Engineer: The target is a carrier domain-containing protein from Actinomycetes: MVSGPTELEHVLTRLEILLNDVWDQRPAGAATSATAPLVSLGVDSLTLALLLDKVGREFHIDWTADTPPGAASSLRSIADLVLRRDGGGATAAEA

The starting minibinder is: SPEAEAEIEVLARKLVKIVARIPKELGEEIAKGPGEGARKFAAIVEALLRGAPEEEVLERAREYLRFIYRTDPEYYRRQRRKLLAVPN

Predicted starting complex, target first:
């Protein structure tokens, strides 16, 4: 079962680390809003694609297979997807 | 240069692999950005969404990479490093 805010905080921390690995143009000292769309924060297209590739590899997510419609590309929405797939176990119960 | 073109061929394959794994909804959001770089990136996404032949998708990726090579060589070098680090 997915635990509460502590597990979310850990996933968000990992996502911020992965974003920092790929985001060369991050404004110095700026805090990153977890709920704002990453594009609106200035993350360019290639950087976002690289982030999603890294996240998929770390958390074993196939982004093309079961992505909810309408998901905004924010750290929080990505974290929610990570937690849902990890907490939901294998997709066999859902298929 | 011939060296740059050979490098762009390798990078284009890596780039297409990454973009092909993006969810369609996020790819469409990315494609809406302003500027010529964003429009050229969007052309890769649009070709993938149409189910275009692999060579057409690769050509859109090459056009994007040539654009950033010409207009922002430092940005190109940083992205090259990251793209080359992507596992096969």
């Amino acid at each position: 079962m997915v635990s509460g805010p502590t597990e979310l905080e850990h996933v968000l921390t990992r996502l911020e680390i992965l974003l920092n690995d790929v985001w060369d143009q991050r404004p110095a000292g700026a805090a990153t809003s977890a709920t704002a769309p990453l594009v609106s924060l200035g993350v360019d297209s290639l950087t976002l694609a690289l982030l999603l590739d890294k996240v998929g590899r770390e958390f074993h997510i196939d982004w093309t297979a079961d992505t909810p419609p309408g998901a905004a590309s924010s750290l929080r929405s990505i974290a929610d997807l990570v937690l849902r797939r990890d907490g939901g176990g294998a997709t066999a119960a859902e298929a | 240069s011939p060296e740059a073109e050979a490098e762009i061929e390798v990078l284009a394959r890596k780039l297409v692999k990454i973009v092909a794994r993006i969810p369609k909804e996020l790819g469409e959001e990315i494609a809406k950005g302003p500027g010529e770089g964003a429009r050229k990136f969007a052309a890769i996404v649009e070709a993938l969404l149409r189910g275009a032949p692999e060579e057409e998708v690769l050509e859109r990726a090459r056009e994007y990479l040539r654009f950033i090579y010409r207009t922002d060589p430092e940005y190109y070098r940083r992205q090259r490093r990251k793209l080359l680090a992507v596992p096969n």

Analyst: All structures and binding outcomes here are predictions from modelled interfaces, not measurements.

Engineer: Binder F41, in helix 3, rests against target S45 and L46. What does F41N do?

Analyst: It comes out behind in the prediction. Asparagine hydrogen-bonds to S45 but leaves L46, and a small polar group is probably a poor substitute for a ring against leucine.

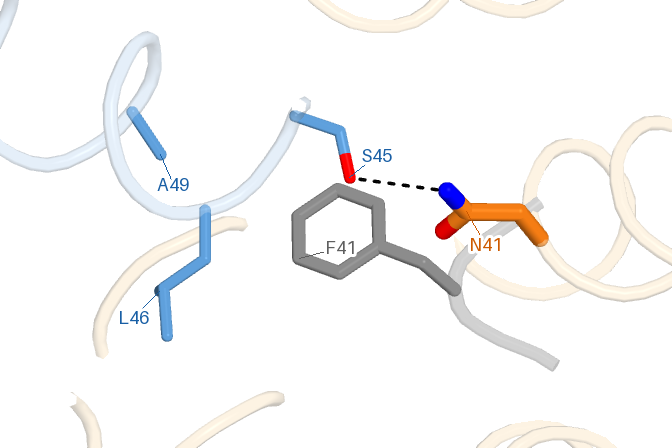
F41N near target S45, L46 and A49, with the old side chain gray, the new one orange and target residues blue. Only one of the repeated predictions is pictured each time, with dashes for its possible hydrogen bonds; a bond that most other predictions lack is treated as absent in the text.

Engineer: What about R21K with K82R? Binder R21, in a loop, forms a salt bridge with target D53. K82, in helix 5, touches target V22 and L50, hydrogen-bonds to V22's backbone and pairs with D24.

Analyst: This variant also falls behind. K21 keeps its bridge but sits near the target's positive R57, while R82 retains only the nonpolar contacts. Either change could be responsible.

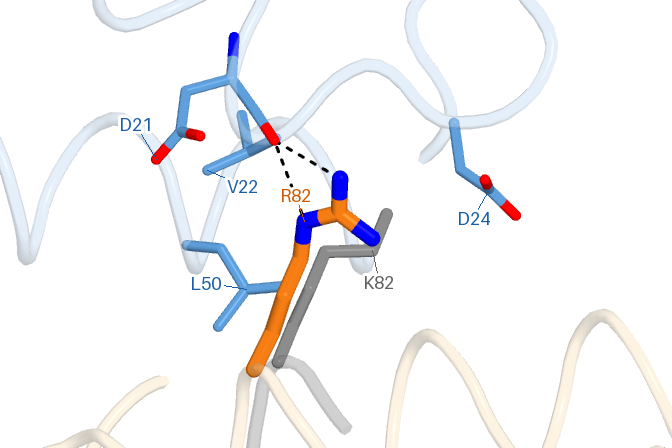
K82R beside target D21, V22, D24 and L50.

Engineer: And P23I with K82E? The binder's loop residue P23 lies against target W63 and T67, and K82 bridges to D24.

Analyst: The prediction puts it far behind, with no reliable bound arrangement to read contacts from. Glutamate might repel D24, or losing proline might loosen the loop.

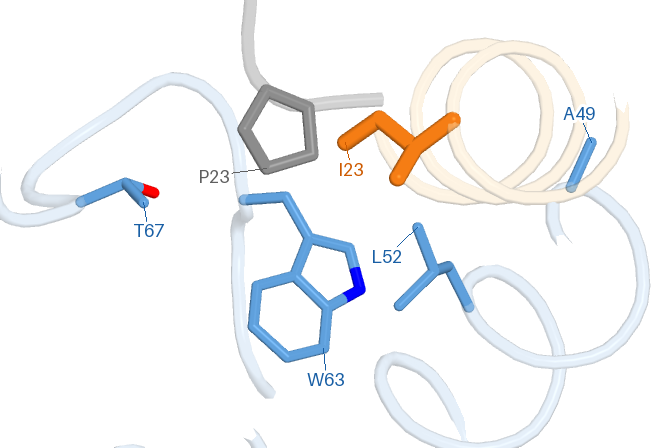
P23I, laid onto the earlier pose, near target A49, L52, W63 and T67.

Engineer: Suppose F41Y comes with K82F, changing the ring against target S45 and L46 and the lysine by V22 and D24.

Analyst: That comes out behind. Y41 loses L46. F82 touches target D21, V22 and L50 but cannot form lysine's hydrogen bond or salt bridge. Both losses may contribute.

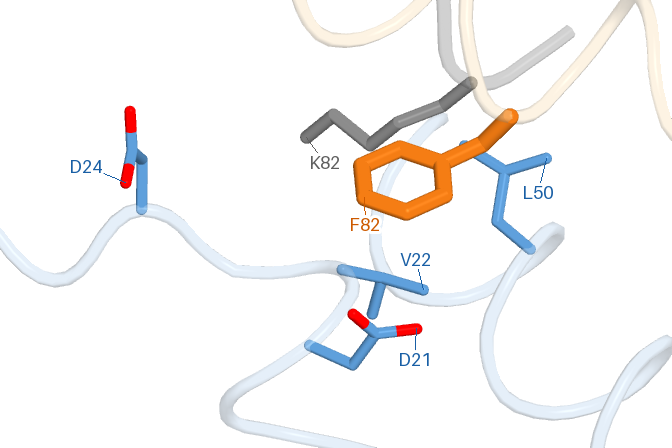
K82F among target D21, V22, D24 and L50.

Engineer: Binder I18, in helix 1, contacts target A49 and D53. How does I18M fare alongside F41Q, at the S45 and L46 site?

Analyst: Far behind in the prediction. M18 additionally reaches target L50, while Q41 trades packing against L46 for a hydrogen bond to its backbone. That trade resembles F41N, though methionine may share the blame.

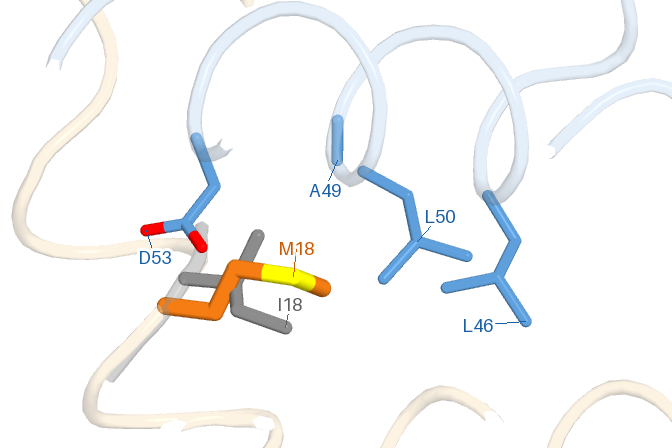
I18M near target L46, A49, L50 and D53.

Engineer: Binder R78, in helix 5, leans on target D24 and forms a salt bridge with it. What about R78K?

Analyst: The two come out level, so the parent sequence stays. Lysine still touches D24 without the bridge, suggesting that this charge pair adds little.

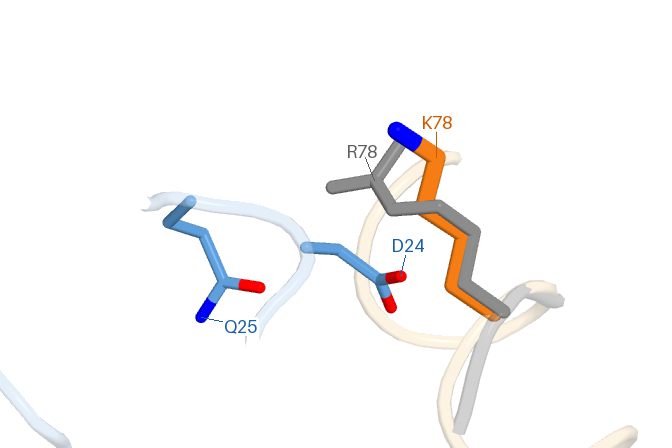
R78K beside target D24 and Q25.

Engineer: What happens with R21P, at the loop position bridging to target D53?

Analyst: It comes out ahead in the prediction and becomes the parent sequence. The bridge is gone, and proline only grazes target W63 and T64, although binder Y75 now meets target Q25. The contacts hardly explain the gain; proline may steady the loop by restricting its backbone.

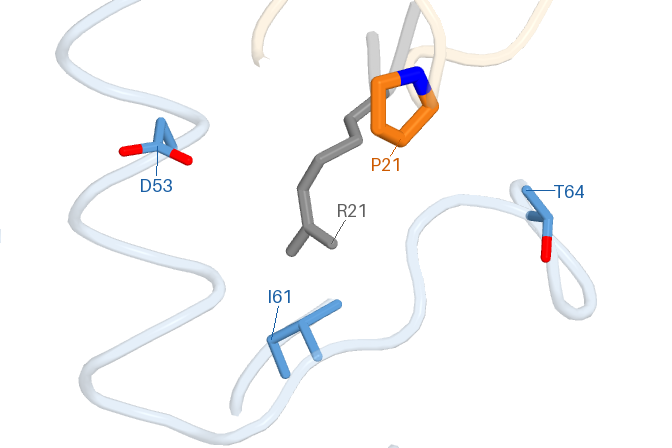
R21P near target D53, I61 and T64.

Engineer: Binder I18 now touches target A49, L50 and D53, and F41 still covers S45 and L46. What of I18E with F41L?

Analyst: The pair lands far behind. L41 keeps both partners, whereas E18 loses A49 and puts a negative charge beside D53. Repulsion is a plausible cause, but neither substitution is seen alone.

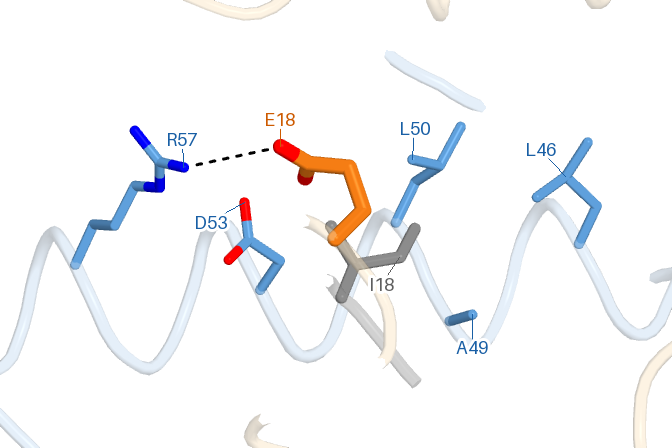
I18E among target L46, A49, L50, D53 and R57.

Engineer: Take G27A with I30L, in binder helix 2. G27 has no stable target contact, while I30 touches target L48 and hydrogen-bonds through its backbone to S45.

Analyst: This variant comes out ahead, and both substitutions enter the parent sequence. L30 keeps those contacts and adds target A49, while A27 makes no lasting contact. Leucine may fit better, and alanine generally stabilizes helices relative to glycine, but the credit cannot be divided.

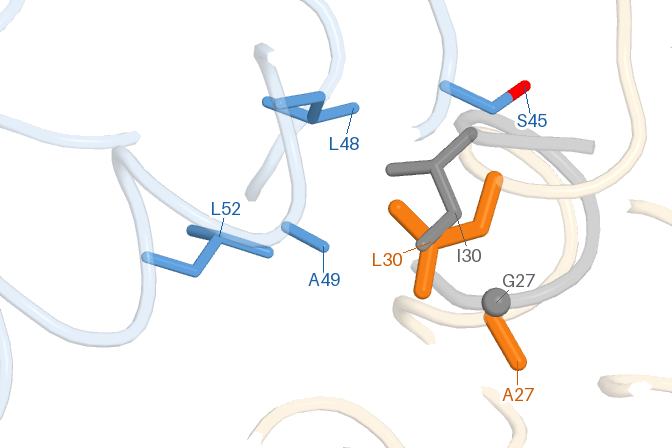
I30L and G27A near target S45, L48, A49 and L52.

Engineer: In the same helix, binder E29 sits against target A72 and S73. How does E29L do?

Analyst: The prediction is about even, so it is not kept. Leucine holds S73 and loses A72. This spot seems to have little preference between a charged and a nonpolar side chain.

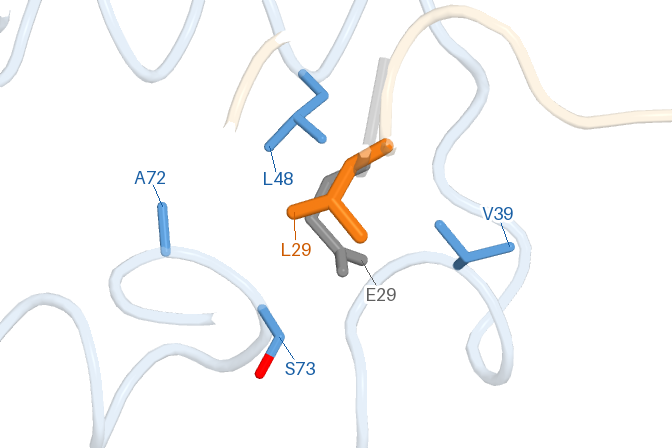
E29L near target V39, L48, A72 and S73.

Engineer: Consider E25D with G33M. Binder E25, in helix 2, lies along target T67, P68 and P69, with a backbone-to-backbone hydrogen bond to G70. G33, in a loop, has no consistent partner.

Analyst: Together they come out ahead and join the parent sequence. D25 hydrogen-bonds to G70's backbone but gives up the packing, and M33 brushes target V39, V43, D44 and S45. Binder I22 and L30 gain contacts with target A49 and S45 respectively, while others vanish. The binder may sit slightly differently, but the contacts give no clear explanation.

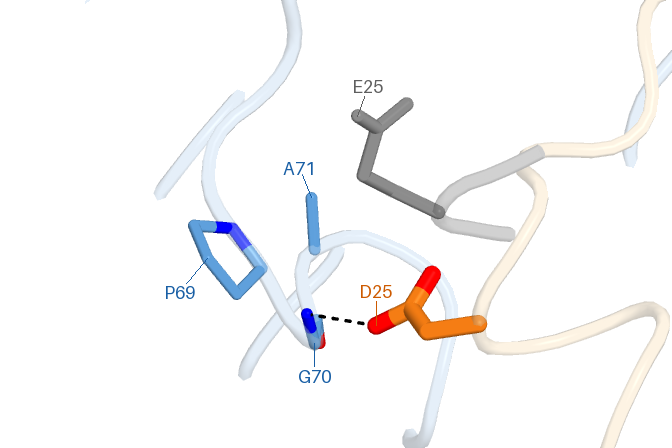
E25D near target P69, G70 and A71, with the old binder laid onto the new pose.

Engineer: Binder L15, in helix 1, just skims target L46, which F41 contacts along with S45. What about L15R with F41Y?

Analyst: The prediction places it far behind. R15 hydrogen-bonds to S45, but Y41 loses L46, as does binder Y64. Polar groups may be unwelcome around this leucine, though the substitutions cannot be separated.

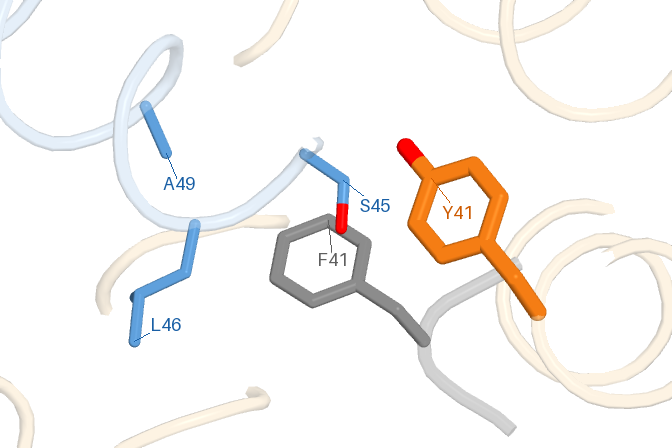
F41Y beside target S45, L46 and A49.

Engineer: And F41I alone, at that same contact with target S45 and L46?

Analyst: It comes out behind. Isoleucine touches S45 but misses L46. Being hydrophobic is apparently not enough here; reach and shape probably matter too.

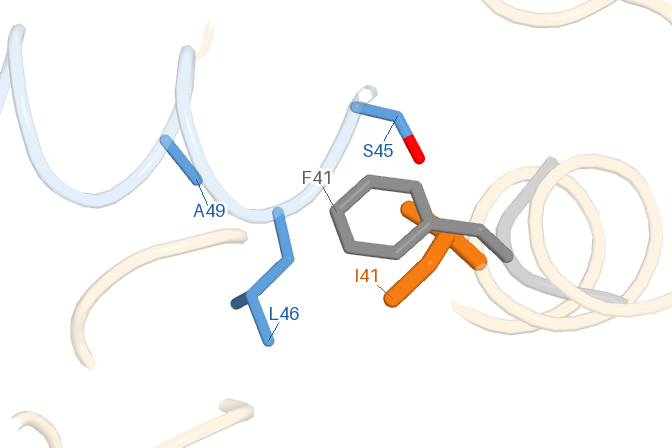
F41I beside target S45, L46 and A49.

Engineer: Binder L30 now rests on target S45, and F41 on S45 and L46. How does L30Y with F41V compare?

Analyst: It trails the parent sequence by a wide predicted margin. Y30 spreads over target V39, V43, D44, S45 and L48 and hydrogen-bonds to V43's backbone. V41, however, scarcely reaches S45, and both it and binder Y64 lose L46. The new contacts may not make up for that, or tyrosine may itself fit poorly.

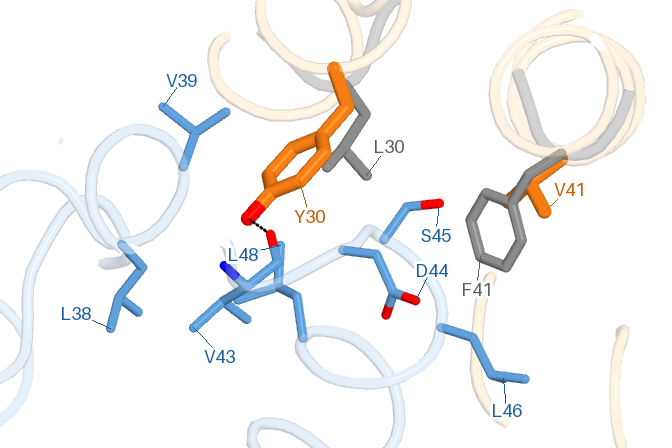
L30Y and F41V among target L38, V39, V43, D44, S45, L46 and L48.

Engineer: What about Y64F with K82Q? Binder Y64, in helix 4, contacts target L46, and K82 still engages V22, L50 and D24.

Analyst: They come out level, leaving the parent sequence unchanged. F64 keeps L46. Q82 loses the salt bridge but stays against V22 and L50 and hydrogen-bonds to target D21's backbone. Arginine and phenylalanine made no such bond, so it may matter more than charge, although each variant carried another substitution.

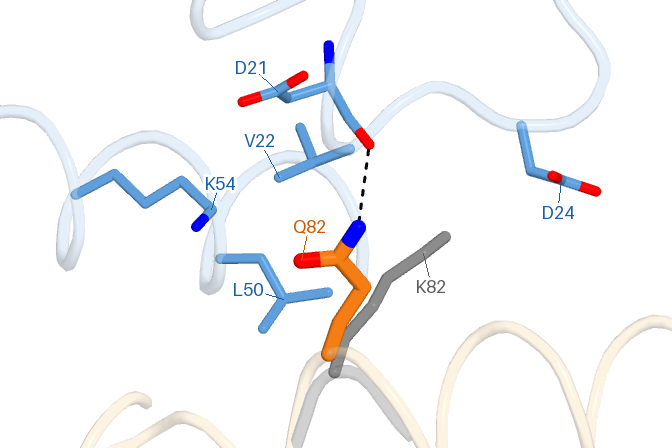
K82Q among target D21, V22, D24, L50 and K54.

Engineer: Binder D25 hydrogen-bonds to target G70's backbone, and P87, in the tail loop, lies against target R57. What do D25P and P87A do?

Analyst: They come out far behind in the prediction. P25 touches target P69 but loses the G70 bond, and A87 only grazes R57. Proline has no backbone NH or polar side chain to offer G70, though either loss could matter.

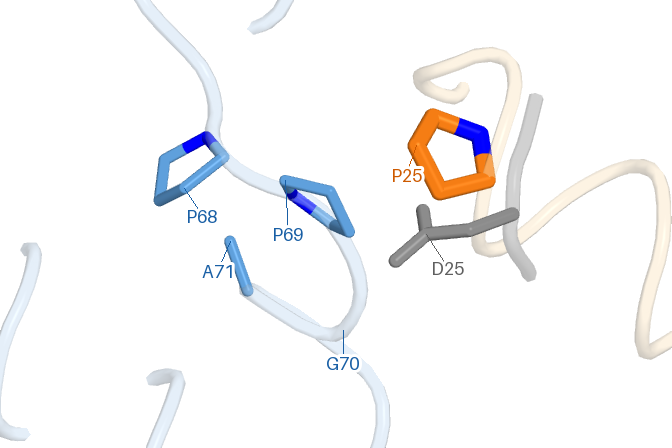
D25P near target P68, P69, G70 and A71.

Engineer: Which design is best overall?

Analyst: The one carrying R21P, E25D, G27A, I30L and G33M. It comes out far ahead of the start in the prediction, with a confidently modelled interface: SPEAEAEIEVLARKLVKIVAPIPKDLAEELAKMPGEGARKFAAIVEALLRGAPEEEVLERAREYLRFIYRTDPEYYRRQRRKLLAVPN

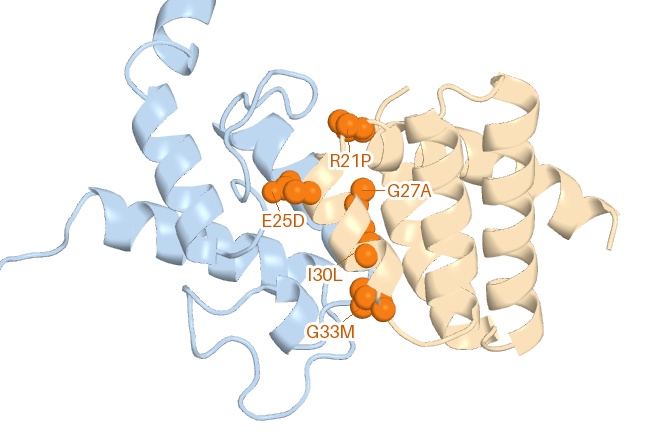
The final complex, with the target pale blue, the binder pale orange and side chains that differ from the start as orange spheres.

Engineer: What does this target want from a binder?

Analyst: The predictions favor nonpolar cover for target S45, L46, A49 and L50. The clearest preference is phenylalanine at binder position 41, supported by an aromatic ring at 64, leucine at 30 and isoleucines at 18 and 22. Binder Q79 also lies against L46, and prolines 23 and 87 meet target W63 and R57.

Around that patch, the favored design has hydrogen bonds from binder D25 to target G70, Y75 to D44, and K82 to V22's backbone, with glutamine apparently tolerated at 82. Salt bridges from positions 21 and 78 look dispensable. Proline at 21 is favored, as are A27 and M33 alongside their partner substitutions, possibly for their effect on binder shape.

The predictions argue against polar or beta-branched residues at 41. Less certainly, since these came in pairs, they disfavor acidic residues facing target D53 or D24, and proline at binder position 25.